User: The target is the HTH-type transcriptional regulator BetI.

Target sequence: MGRPSLKDQRRLDLIRACIQSIHEDGPEGASLARIAGRANLTAGIVGHYFADKAELMEATMRFLGRELGRETAQRLSAAATPRERVLAVIDANLSPEQFRPDTSAVWLAFWGRVNHSPRLGHLQRINTARLHSNLRHALRQALPGQDDAVRRITLGLSTLIDGLWLRAALDNGGIDPAETRALAAHYLSTALREAEAEERPAVAQERAPNSDRESVHD

Starting binder: MNKVFEEFKKIIEEYLKEDPKSSYAKHYLEFALFAIKFEDESSEEEIKYYEKTLKDMLKELEEDKKK

This is the structural model for those sequences.
């Protein structure tokens, strides 16, 4: 809870201005001068907070990742069942907030840069680890004792979530943002049903063969 | 560093010394290690969720131990 310092507030103002600038000016057009201007600061003052645009971009991606994490945790905390916890992760990652034009523009710019920046690559590993850990924990609760199914579904669902988001965020990507959560939920339902069918060994339920001896007293 | 996460990790590790093949305890250790490693990248809401989740995991381990 703590009160934000003036320094913390100015960093946040610059991060928000960075998001706006990437959206409106494009990632290449979002210069430090334009970002400073949107925050009602001079470029010289920005240097007290960020050494360069790359550091500001890194801070911006950390901010968006933390906001997604916060929304995910809120939904997870409200979920009552393991299946609802998996749905909570789906719903947060494919929420309307993740499809806002400014948010989408920054995530797309991030995707285009992760392979060329060790600092952004590190953030991508954090994002992936967060997504996988949340999914894996919820799926382990839904599928106790089925480690292979949990691993398979975690990978399939995390990949599907990213692919659905990407296709829905792109103009003419072929998927309506409003449909993405239902598609992921359908995958989940199918995957859980398949895994539950694999768990039911028919032979283990057949204690009854010994029952034939009961008819002796008849 | 969150001392609660380190305490949870320690308790789970002690359980694993007694039952090294426990897949439940191995998964719980993995979750505790994740919470510790990424604490500085996590929101307050995430930290609260991790703490609650680890507490629930420890209750499950205590109940299994009493068997």
């Amino acid at each position: 809870m703590g009160r934000p310092s003036l320094k913390d507030q100015r960093r946040l103002d610059l991060i928000r201005a960075c998001i706006q600038s990437i959206h409106e000016d494009g990632p290449e057009g979002a210069s430090l001068a334009r970002i400073a201007g949107r925050a009602n600061l001079t470029a010289g003052i920005v240097g007290h907070y960020f050494a360069d645009k790359a550091e500001l971009m890194e801070a911006t991606m950390r901010f968006l990742g933390r906001e997604l994490g916060r929304e995910t945790a809120q939904r997870l905390s409200a979920a009552a069942t393991p299946r609802e916890r998996v749905l909570a992760v789906i719903d947060a990652n494919l929420s309307p907030e993740q499809f806002r034009p400014d948010t989408s523009a920054v995530w797309l710019a991030f995707w285009g840069r992760v392979n060329h920046s060790p600092r952004l690559g590190h953030l991508q590993r954090i994002n992936t680890a967060r997504l996988h850990s949340n999914l894996r924990h919820a799926l382990r609760q839904a599928l106790p004792g089925q480690d292979d199914a949990v691993r398979r579904i975690t990978l399939g669902l995390s990949t599907l979530i990213d692919g659905l988001w990407l296709r829905a965020a792109l103009d003419n990507g072929g998927i309506d943002p409003a449909e993405t959560r239902a598609l992921a939920a359908h995958y989940l339902s199918t995957a859980l049903r398949e895994a539950e069918a694999e768990e039911r060994p028919a032979v283990a339920q057949e204690r009854a063969p010994n029952s034939d001896r009961e008819s002796v007293h008849d | 560093m969150n001392k609660v996460f380190e305490e949870f990790k320690k308790i789970i590790e002690e359980y694993l010394k007694e039952d090294p093949k426990s897949s439940y305890a191995k998964h719980y250790l993995e979750f505790a290690l994740f919470a510790i490693k990424f604490e500085d990248e996590s929101s307050e809401e995430e930290i609260k969720y991790y703490e609650k989740t680890l507490k629930d995991m420890l209750k499950e381990l205590e109940e299994d131990k009493k068997k």

Reply: All structures and binding outcomes here are computer predictions, with designs ranked by a model's score for the interface rather than by measurement.

User: Binder Y24, in helix 2, lies against target R140. What does Y24→K do?

Reply: Predicted affinity increases greatly, and this design becomes the parent for further changes. K24 has no consistent target contact, but binder S23 gains a hydrogen bond to target D147. Removing the ring may let this end of the helix settle better.

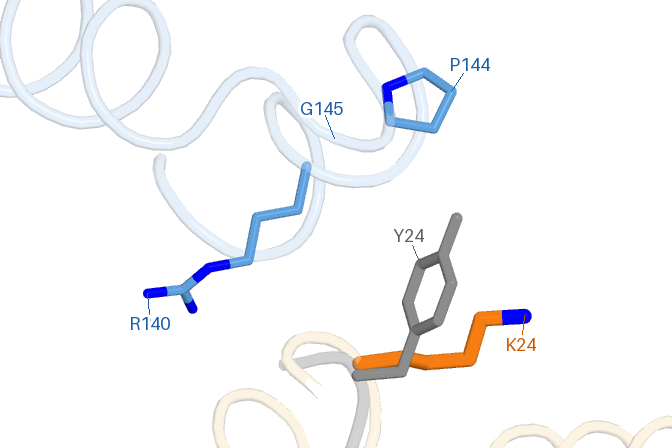
Y24→K near target R140, P144 and G145, with the old side chain gray, the new one orange and target residues blue. These views use one predicted model apiece and draw its polar contacts as dashes; the description keeps to bonds found in a majority of the models.

User: And M57→D, where the binder's helix 3 touches target H137?

Reply: That design is far inferior by the score, so M57 stays. No reliable binding pose emerges, leaving the cause uncertain.

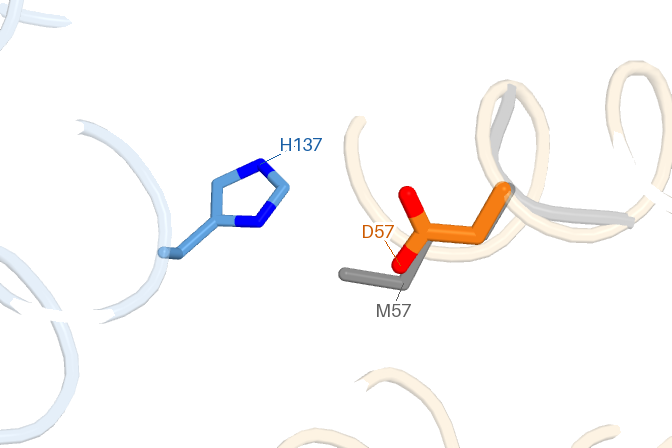
M57→D overlaid on the parent's pose, beside target H137.

User: Binder H27 rests against target R140. What about H27→D?

Reply: Predicted affinity decreases sharply, and the parent stands. D27 still touches target R140 but sits near target D147, which loses its hydrogen bond to binder S23. The two negative charges probably repel.

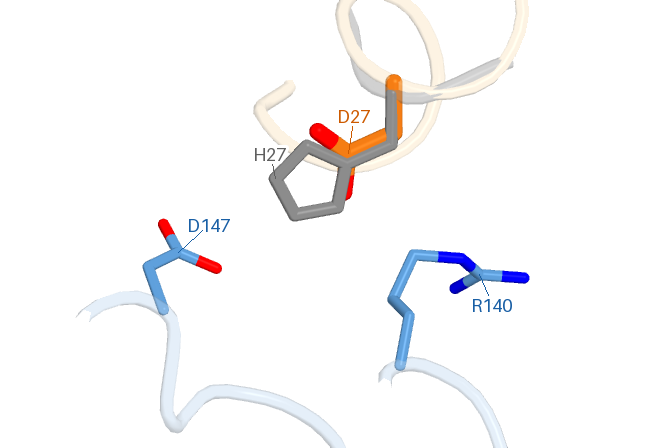
H27→D with target R140 and D147.

User: In helix 3, binder E46 touches target G69 and A73 and forms a salt bridge with R130. How does E46→K fare?

Reply: It is far inferior by the score and is dropped. The binder cannot be placed confidently, plausibly because a positive side chain replaces the acid that paired with target R130.

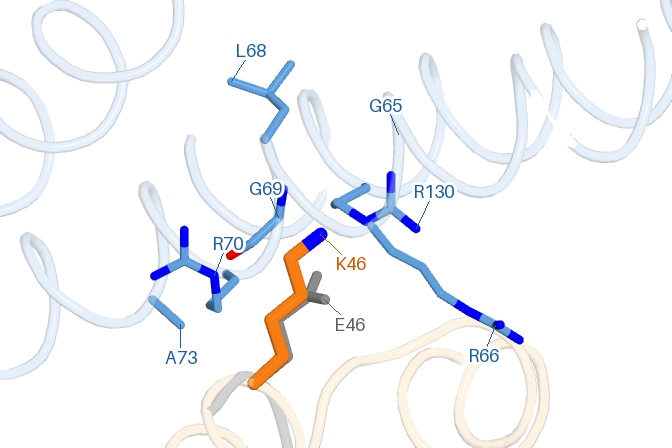
E46→K overlaid on the parent's pose, near target G69, A73 and R130.

User: What about F38→Y, in helix 2, where the binder's ring meets target I126 and A129?

Reply: Predicted affinity increases, and Y38 is carried forward. Tyrosine keeps an aromatic ring against the same nonpolar residues, so the contacts do not explain the gain.

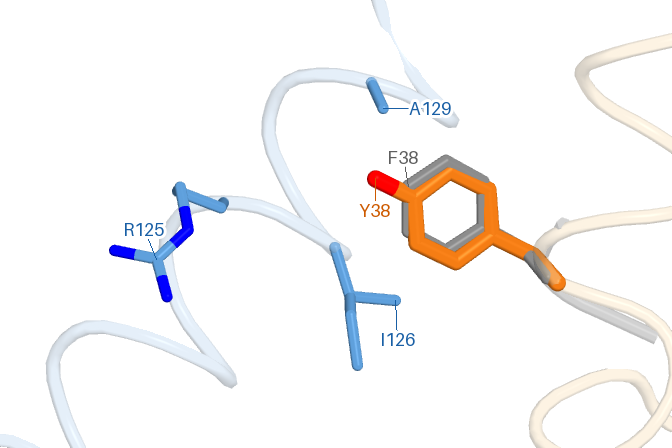
F38→Y with target R125, I126 and A129.

User: Binder loop residue S42 has no lasting target contact. What follows from S42→F?

Reply: This design is superior by the score and becomes the parent. F42 makes a backbone hydrogen bond with target R66, and binder Y50 gains a hydrogen bond to target N134. The benefit may come from repositioning the loop and the next helix.

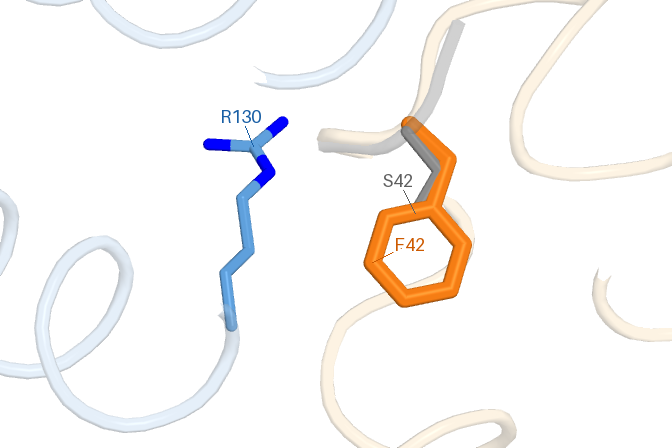
S42→F beside target R130.

User: Binder Y38 sits against target I126 and A129. What does reverting it, Y38→F, do now?

Reply: There is a large decrease in predicted affinity, so Y38 remains. The model finds no dependable pose, and since phenylalanine fits here in earlier designs, the effect presumably depends on the surrounding sequence.

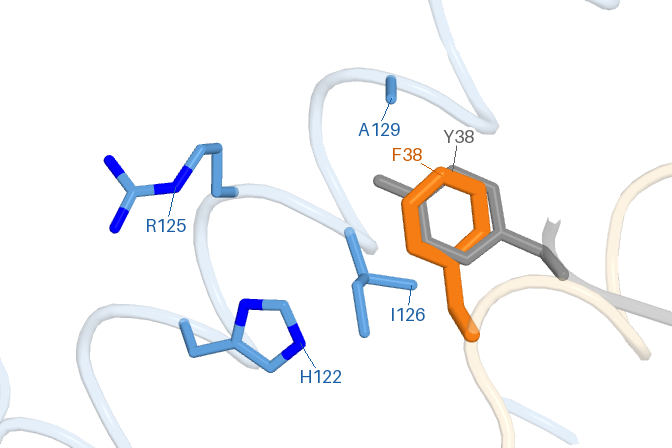
Y38→F with target H122, R125, I126 and A129.

User: Binder M57 still touches target H137. How does M57→D fare in this parent?

Reply: Here predicted affinity increases, and D57 is kept. It touches and hydrogen-bonds to target H137, which binder Y28 now also contacts. The parent has acquired F38→Y/S42→F since the earlier attempt, and together these may support a pose in which aspartate can pair with the histidine.

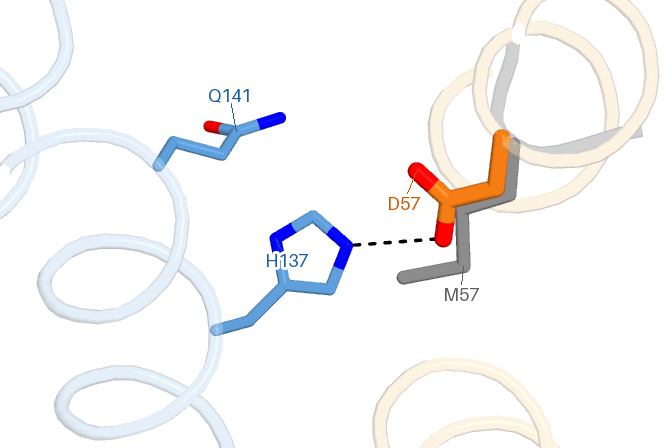
M57→D with target H137 and Q141.

User: Binder K24 only grazes target R140. What about K24→D?

Reply: Predicted affinity is essentially unchanged, and the parent keeps K24. D24 forms a salt bridge with target R140, but binder Y28 loses contact with target H137, perhaps cancelling the benefit.

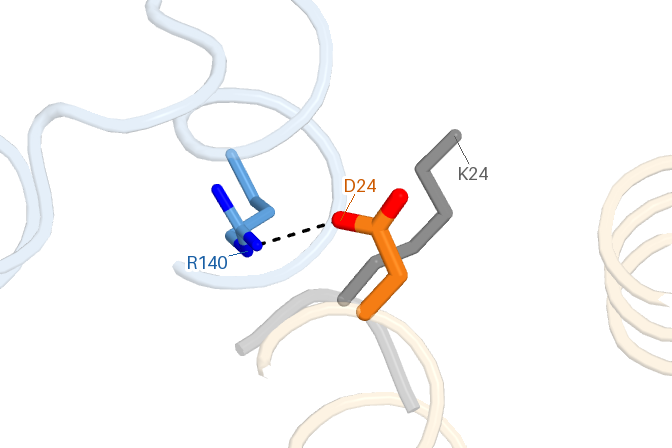
K24→D beside target R140.

User: With binder D57 present, what does Y38→F do at the contact with target I126 and A129?

Reply: The two designs are about level by the score, so Y38 stays. F38 touches the same residues, suggesting that the hydroxyl matters in some sequence backgrounds and little in this one.

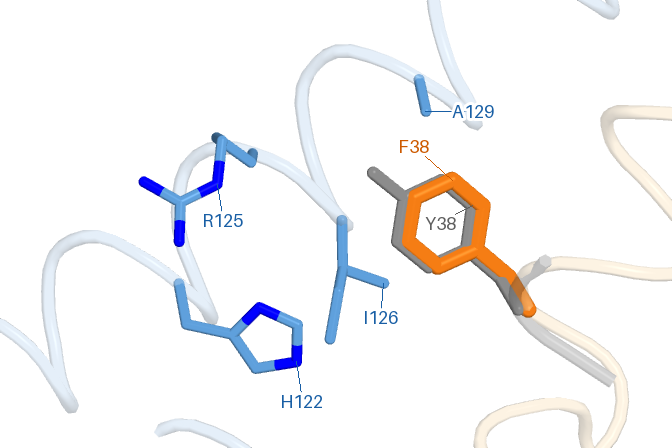
Y38→F near target H122, R125, I126 and A129.

User: Binder E46 pairs with target R130 and touches G69 and A73. What happens with E46→H?

Reply: Predicted affinity decreases steeply, and E46 is retained. H46 touches target A73 and R130 without a salt bridge. Binder Y50 gains a hydrogen bond to target S133, but binder Y38, E41 and Y49 lose contacts with target A129, R130 and S77, respectively. Together with the lysine result, this suggests that the negative charge anchors the wider interface.

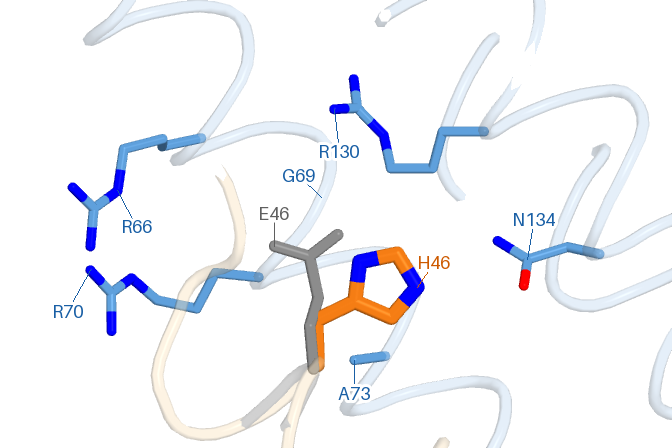
E46→H with target G69, A73, R130 and N134.

User: In the binder's loop, S43 lies against target R70. How does S43→Y compare?

Reply: By the score it is far inferior, and the parent is unchanged. No convincing pose is predicted; the bulky ring may not fit where serine does.

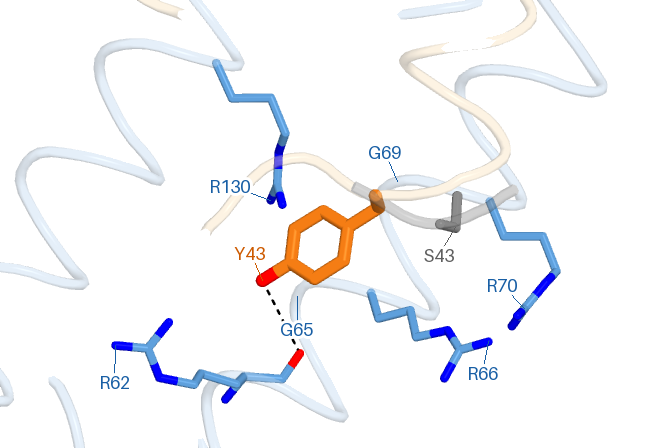
S43→Y near target R66, G69 and R70.

User: Binder H27 now touches target R140 and D147, hydrogen-bonding to the latter. What about H27→N?

Reply: Predicted affinity holds about steady, and H27 stays. N27 touches and hydrogen-bonds to target R140, so one polar interaction seems to stand in for another.

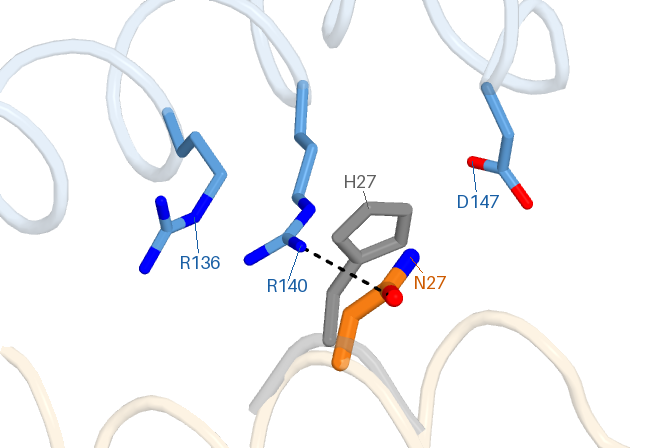
H27→N with target R136, R140 and D147.

User: What does H27→D/D57→S do, given that binder H27 hydrogen-bonds to target D147 and binder D57 to target H137?

Reply: The pair greatly decreases predicted affinity, and neither change is kept. There is no trustworthy pose to inspect. Repulsion from target D147 would fit the earlier H27→D result, but losing the aspartate beside target H137 could also contribute.

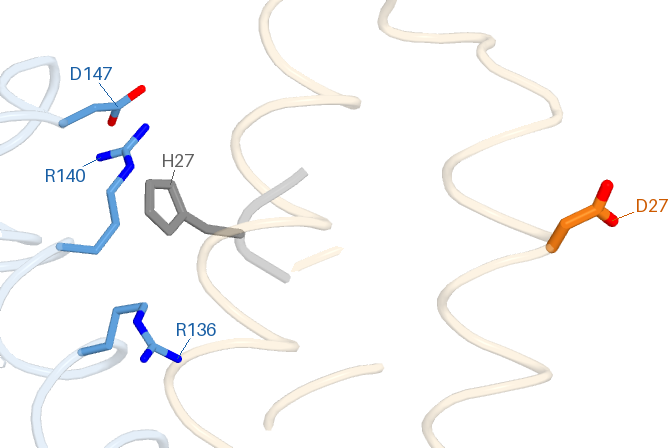
H27→D overlaid on the parent's pose, near target R136, R140 and D147.

User: Binder F8, in helix 1, and L58, in helix 3, make no regular target contact. What about F8→A/L58→A?

Reply: The design is superior by the score, and both changes are kept. Neither alanine makes a stable target contact, so the contacts offer no explanation. Smaller side chains might alter how the binder's helices fit together, but neither change can be credited alone.

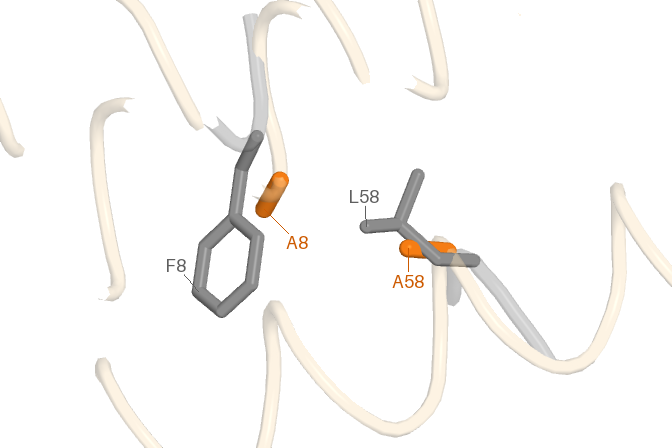
F8→A/L58→A, with no target residue close enough to be drawn.

User: Which design is best overall?

Reply: The one carrying F8→A/Y24→K/F38→Y/S42→F/M57→D/L58→A. It is far superior to the start by the score, and its interface is predicted with confidence.

Its sequence: MNKVFEEAKKIIEEYLKEDPKSSKAKHYLEFALFAIKYEDEFSEEEIKYYEKTLKDDAKELEEDKKK

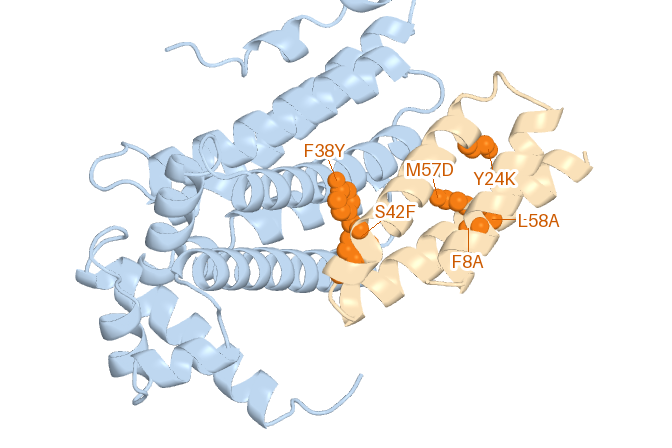
The final complex, with the target pale blue, the binder pale orange and side chains that differ from the start as orange spheres.

User: What does this target want from a binder?

Reply: The predictions favor well-placed acids against an arginine-rich surface. Binder E46, paired with target R130, has the clearest support. Binder E41 and E30 also form salt bridges, with target R62 and R136 respectively, though neither is varied.

Aromatic rings supply much of the modelled packing. Binder position 38 covers target I126 and A129, with tyrosine matching or beating phenylalanine. Among the unvaried rings, binder F31 and F34 lie along the target helix from A129 to H137, and binder Y49 meets target L76 and S77.

Elsewhere on the binder, the predictions favor lysine or aspartate over tyrosine at 24, histidine or asparagine at 27, phenylalanine at 42, and alanines at 8 and 58 as a pair. Aspartate at 57 suits target H137, but only in the parent carrying Y38 and F42, so a change is worth reassessing when the sequence around it shifts. The predictions disfavor an acid at binder position 27, near target D147, a bulky ring at binder position 43, and loss of the binder's negative charge at 46.